Designing a helical minibinder for a DtxR-type protein

This site poses a problem of mixed chemistry. Its helices present leucines and aromatic rings alongside charged and polar groups, so a binder has to cover a greasy surface without leaving hydrogen-bonding groups stranded. The target is an HTH DtxR-type domain-containing protein from the Terrabacteria group, or possibly one domain of it.

Target sequence: MTETVASLSENVQMYLVAIARSREGNQPVPLSQLAEEFSISSSAVNEMCRKLEKEGYLTYQPYKGVLLTPRGEEKAYYILRRHRLWEVFLVEKLNYNYEDAHGTACQLEHSTSRALADHLAIFLGHPKVNPQGAPIPSGKQRRPF

Starting 63-residue binder: MTKEERKIFLKLMKIVLEVDPELLKKLGFSDEDIEQLKRMYNEGYTVEELREFMKEVYKKNKQ

Here is the predicted structure of the unmutated complex.
């Protein structure tokens, strides 16, 4: 796998994860909120969100913001779960510092099958949070819409 | 660590060593480190010994 492909996936991951974390139930996430979180212009956020809509990851709600599609949500929770399970494993079982665990988890998440993630969760005792207190998605939810 | 937890760790190691050895390379394991871990697993080293080896690889790579 090339680093260029991974970099593109990281931007997609960043937006999808941010939208998934920021929403309250099915409420749209305002573009201004994403712009503030990423410290970039609203026009840059809008440009990326248009790309993500074209690729089927989100939809615009006029004057309110964006919602993940089922495809977008599935990808966001798939990524978050594997990422955060690896962080727990690396910190608690292999004594990684958090920064190294986070960076390594970014590299591992794309290679982690559902079966491997499930075994990891079982071994760790089904942790609810990563080492920083961030919630770990359950893995039962594929298509909440 | 309970008996059940040790069994699950060993199953995890089997999956990684046999199906996804590329994950170990992303953890910083050299080909020699992977072969050593594989040998330790097959020779019945304890879960604690396997974990200690993996920790040593991380420490080595940090230095």
């Amino acid at each position: 796998m090339t680093e260029t492909v991974a970099s593109l996936s990281e931007n997609v991951q960043m937006y999808l994860v941010a939208i998934a974390r920021s929403r309250e139930g099915n409420q749209p996430v305002p573009l201004s909120q994403l712009a503030e979180e990423f410290s970039i212009s609203s026009s840059a956020v809008n440009e990326m969100c248009r790309k993500l809509e074209k690729e089927g990851y989100l939809t615009y709600q006029p004057y309110k913001g964006v919602l993940l599609t089922p495809r977008g949500e599935e990808k966001a929770y798939y990524i978050l779960r594997r990422h955060r399970l690896w962080e727990v494993f690396l910190v608690e079982k292999l004594n990684y510092n958090y920064e190294d665990a986070h960076g390594t988890a970014c590299q591992l998440e794309h290679s982690t099958s559902r079966a491997l993630a499930d075994h990891l969760a079982i071994f760790l005792g089904h942790p609810k949070v990563n080492p920083q207190g961030a919630p770990i998605p359950s893995g039962k939810q594929r298509r909440p819409f | 660590m309970t008996k059940e937890e040790r069994k699950i760790f060993l199953k995890l190691m089997k999956i990684v060593l046999e199906v996804d050895p590329e994950l170990l390379k992303k953890l910083g394991f050299s080909d020699e480190d992977i072969e050593q871990l594989k040998r330790m697993y097959n020779e019945g080293y304890t879960v604690e010994e396997l974990r200690e080896f993996m920790k040593e690889v991380y420490k080595k790579n940090k230095q």

All structures and outcomes here are model predictions, with no experimental test behind them. Each design is made from the running best, initially the starting binder, and compared with it. Changes always refer to the binder.

1. K11N is predicted to be harmless but brings no gain, so it is not kept. Lys11, in the binder's first helix, lies against the target's His119, which the shorter asparagine only grazes. That contact seems to contribute little.

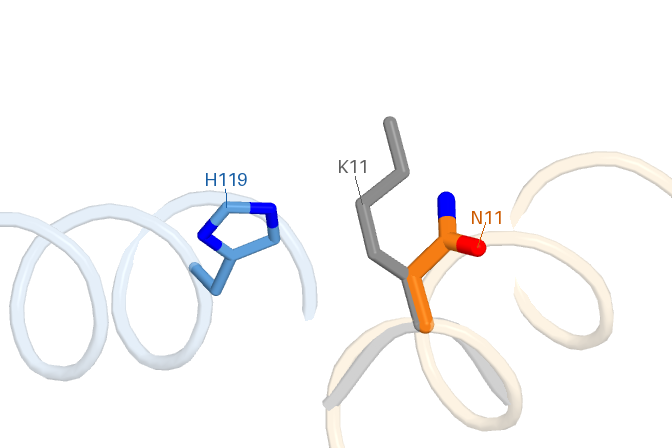
K11N beside the target's His119, with the old side chain in gray, the new one in orange and target residues in blue. In every panel, a dashed line is a polar contact in that particular model; the text goes by what most predictions agree on, which may be fewer bonds.

2. L12Y/L27Y ranks lower and is dropped. The binder's Leu12 sits against the target's Leu116 and Leu120, while Leu27, in the binder's second helix, makes a backbone hydrogen bond to the target's Tyr96. The variant cannot be placed reliably. A bulky ring with a hydroxyl may fit badly at either position, but the pair cannot tell us which.

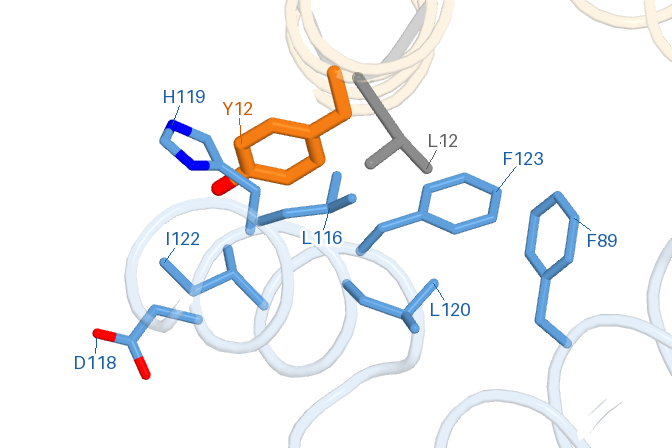
L12Y laid onto the earlier design's pose, near target residues including Leu116, His119, Leu120 and Phe123.

3. R51D comes out behind in the prediction, and Arg51 stays. In the binder's fourth helix, this arginine only brushes the target's Glu92, Lys93 and Leu94, yet with aspartate the binding geometry becomes uncertain. Such light contacts explain little, though a negative charge near Glu92 could be unfavorable.

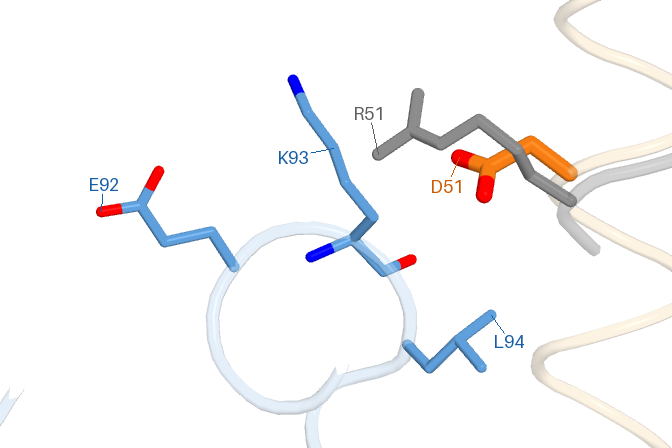
R51D with the target's Glu92, Lys93 and Leu94.

4. F9L is predicted to be harmful and is discarded. The binder's Phe9 meets the target's Phe89 and Phe123 in an aromatic cluster. With leucine there is no dependable model of the complex, suggesting that a smaller hydrophobic group cannot replace the broad, flat ring.

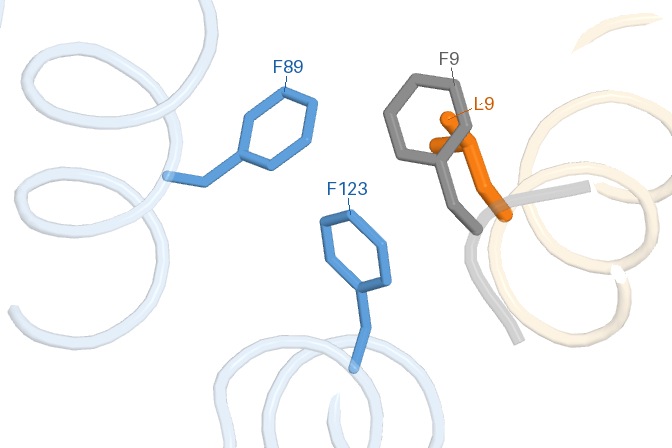
F9L with the target's Phe89 and Phe123.

5. Y58F ranks below the running best, so the tyrosine remains. The binder's Tyr58 rests against the target's Asn95, Tyr96 and Asp100, and hydrogen-bonds to Asp100 and the backbone of Asn97. The variant's placement is uncertain. Since the change removes only the hydroxyl, those hydrogen bonds are probably what suits a ring to this polar patch.

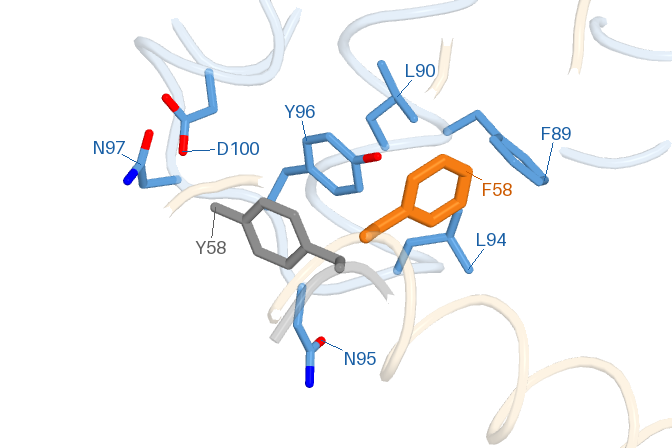
Y58F laid onto the earlier design's pose, near target residues including Asn95, Tyr96, Asn97 and Asp100.

6. D20E/R51Q comes out ahead in the prediction and becomes the running best. Asp20, in a binder loop, only skims the target's Ser111, whereas the longer glutamate hydrogen-bonds to the target's Ser113. The binder's Gln51 replaces arginine's faint contacts with a hydrogen bond to the backbone of the target's Lys93. Both changes supply plausible polar partners, and neither can be credited separately.

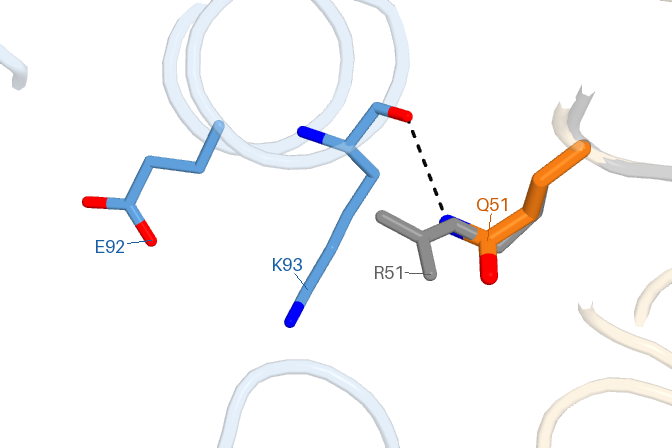
R51Q with the target's Glu92 and Lys93.

7. L27M ranks far higher and is carried forward. At this stage the binder's Leu27 touches the target's Leu108 and has its backbone bond to Tyr96. Methionine keeps the Leu108 contact without that bond, and the binder's Lys26 loses touch with Leu108. These contacts do not explain so large a gain. Perhaps a flexible, unbranched chain settles more easily against this hydrophobic surface.

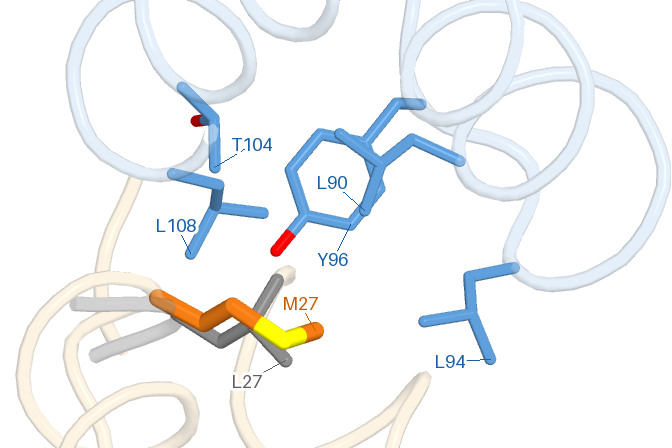
L27M among the target's Leu90, Leu94, Tyr96, Thr104 and Leu108.

8. E5A leaves the ranking about level and is not adopted. Glutamate and alanine at this binder position both make only glancing contact with the target's Phe123. The hydrogen bond from the binder's Gln51 to the target's Lys93 also disappears, which suggests it is dispensable here.

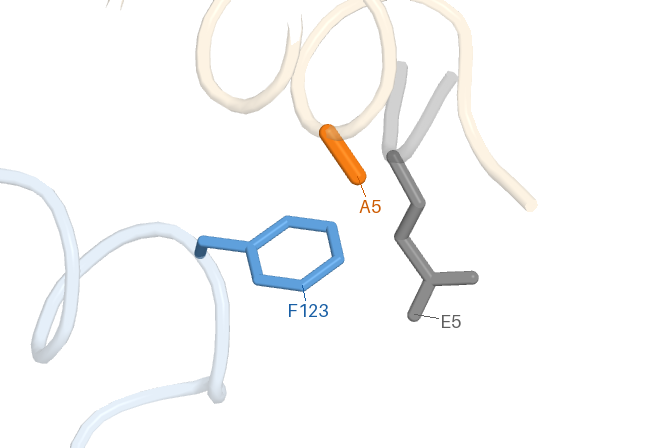
E5A beside the target's Phe123.

9. F9W falls far behind in the prediction, and Phe9 stays. Tryptophan still touches the target's Phe123 but loses Phe89. The binder's Gln51 bond goes too, though design 8 tolerates that. With both leucine and tryptophan faring worse, the aromatic cluster appears to favor phenylalanine's particular size and shape.

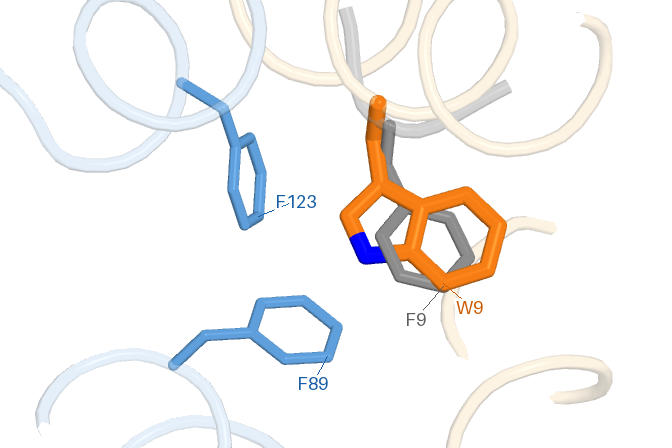
F9W with the target's Phe89 and Phe123.

10. L23Y ranks far lower and is set aside. The binder's Leu23 sits against the target's Leu108 and Ser111. Tyrosine keeps both, reaches Thr112 and Leu116, and hydrogen-bonds to the Ser111 backbone. The binder's Lys26 and Tyr58 also pick up contacts, with the target's Leu108 and Asn95 respectively, but the binder's Met27 comes away from Leu108. The ring may be displacing a neighbor that matters more than all these additions.

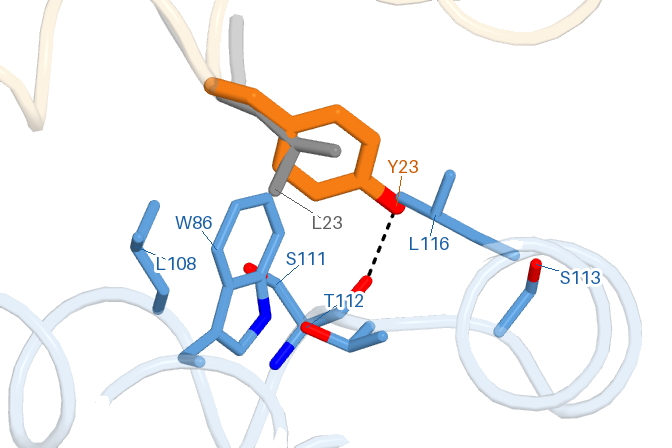
L23Y among the target's Trp86, Leu108, Ser111, Thr112, Ser113 and Leu116.

11. M27H is predicted to be very harmful, so methionine is retained. The binder's Met27 lies against the target's Leu108, and with histidine the model finds no trustworthy arrangement. A rigid, polar ring probably suits this spot poorly. That would also fit design 2, although the second change there clouds the comparison.

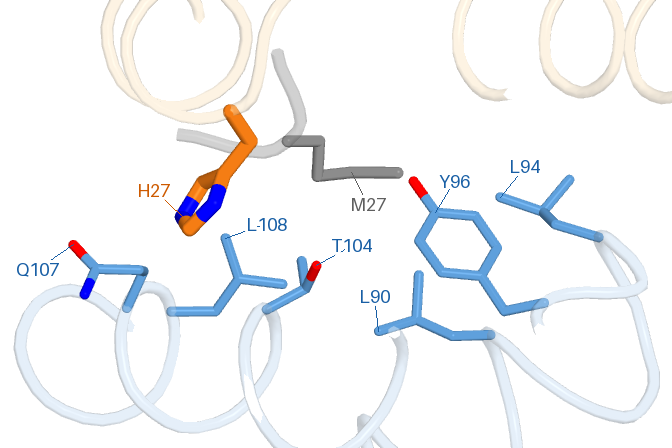
M27H laid onto the earlier design's pose, near target residues including Leu90, Leu94, Tyr96 and Leu108.

12. I8W/K55A makes no clear difference to the ranking and is not kept. Tryptophan retains the contacts of the binder's Ile8 with the target's Ile122 and Phe123, and adds His119. Alanine at binder position 55 keeps the target's Leu94 but gives up Asn95. Elsewhere, the binder's Leu12, Lys26 and Tyr58 gain contact with the target's Leu116, Leu108 and Asn95 respectively, while the Gln51 bond is lost. Both changes may be neutral, or they may offset each other.

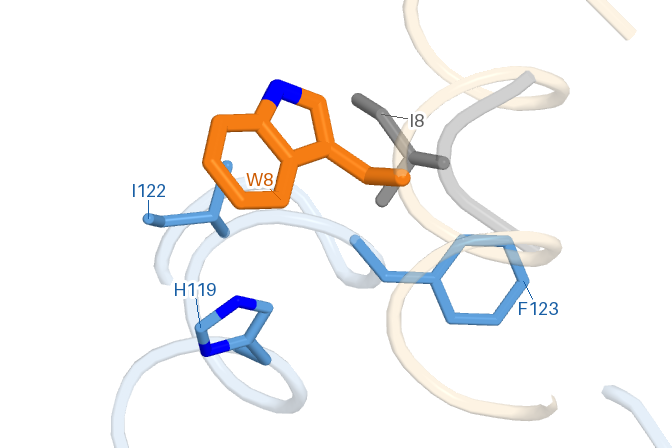
I8W with the target's His119, Ile122 and Phe123.

13. L12I is predicted to be helpful and becomes the running best. Going into this design, the binder's Leu12 touches the target's His119, Leu120 and Phe123. Isoleucine holds these and adds Leu116. The binder's Glu5, Ile8 and Tyr58 also settle against the target's Phe123, His119 and Asn95 respectively. Moving the branch point without changing size may seat the first helix more snugly.

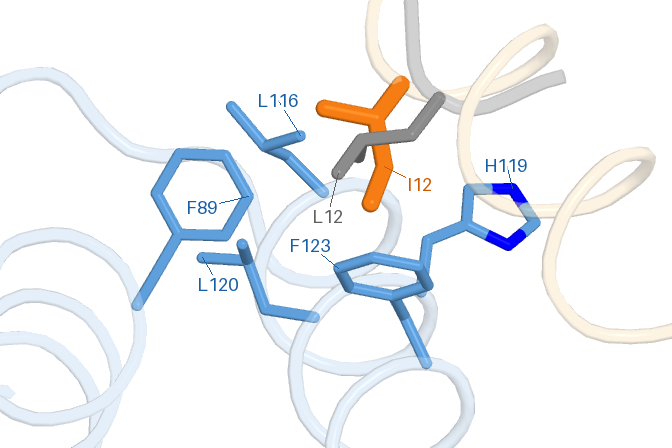
L12I among the target's Phe89, Leu116, His119, Leu120 and Phe123.

14. D33E/V47A ranks about the same, and the running best stands. Neither binder position, in the third and fourth helices respectively, has lasting contact with the target before or after, which fits the flat result. The binder's Met27 gains a contact with the target's Thr104, to no evident benefit.

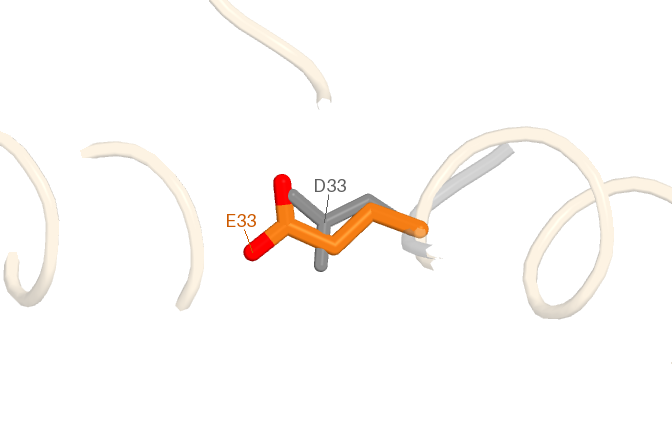
D33E, with no target residue close enough to be drawn.

15. I15L is predicted to be harmless, with no advantage to carry forward. The binder's Ile15 lies against the target's Leu116 and His119, and leucine keeps both while adding Ala115. Branching seems to matter less here than at position 12.

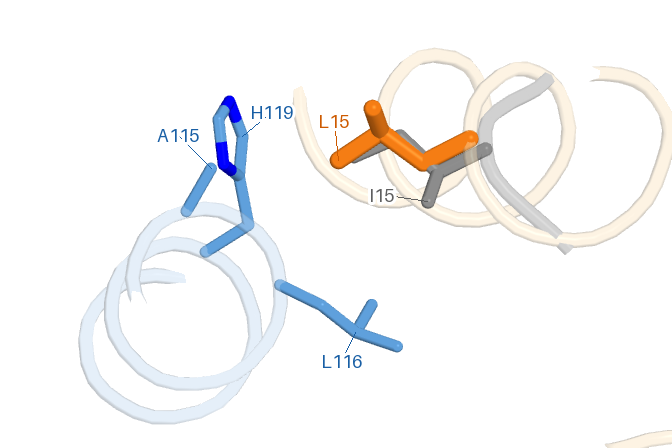
I15L with the target's Ala115, Leu116 and His119.

16. K11Y/M54A comes out behind in the prediction and is dropped. Tyrosine firms up the now faint contact between binder position 11 and the target's His119, and alanine, like the binder's Met54 before it, touches the target's Leu94. The binder's Lys26 gains a hydrogen bond to the backbone of the target's Gln107, but the binder's Ile15 loses the target's Leu116. The ring might shift the first helix, or alanine might cover Leu94 too thinly; the pair leaves this unresolved.

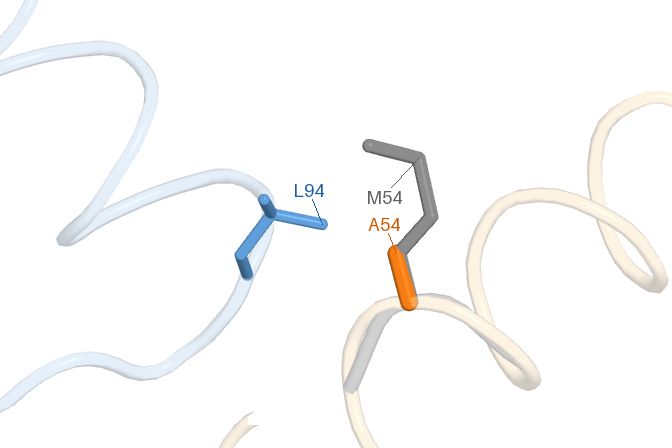
M54A beside the target's Leu94.

The overall best is design 13, which carries L12I/D20E/L27M/R51Q. It ranks far higher than the starting binder, and its interface is predicted with confidence.

Final sequence: MTKEERKIFLKIMKIVLEVEPELLKKMGFSDEDIEQLKRMYNEGYTVEELQEFMKEVYKKNKQ

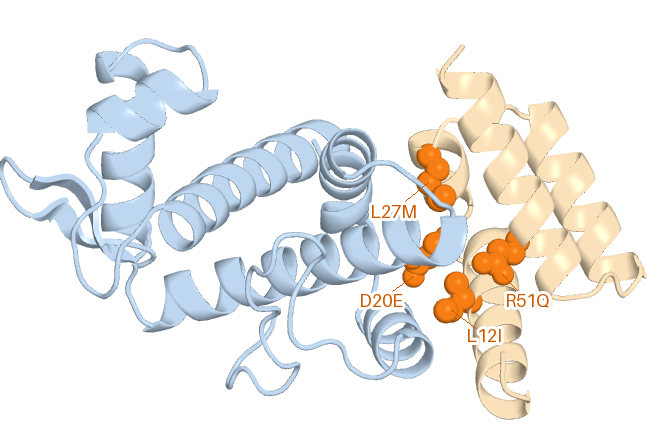
The whole final complex, with the target in pale blue, the binder in pale orange and side chains that differ from the start as orange spheres.

For this target, the predictions favor closely fitted hydrophobic side chains with polar partners around them. On the binder's first helix, that means phenylalanine at 9 against the target's Phe89 and Phe123, isoleucine at 12 against Leu116, His119, Leu120 and Phe123, and either isoleucine or leucine at 15. On the second helix, they favor leucine at 23 and especially methionine at 27, both against the target's Leu108.

Among the binder's polar positions, the predictions favor tyrosine at 58, with its hydroxyl available to the target's Asp100 and Asn97 backbone. Glutamate at 20 and glutamine at 51 are favored as a pair. The binder's Lys62 also forms a modelled salt bridge with Asp100, though it is never varied.

The changes to avoid are leucine or tryptophan at 9, tyrosine at 23, histidine at 27, aspartate at 51 and phenylalanine at 58, along with the pairs L12Y/L27Y and K11Y/M54A. Extra contacts alone do not reliably improve the prediction, particularly when a larger ring gains them while an existing hydrophobic contact is lost.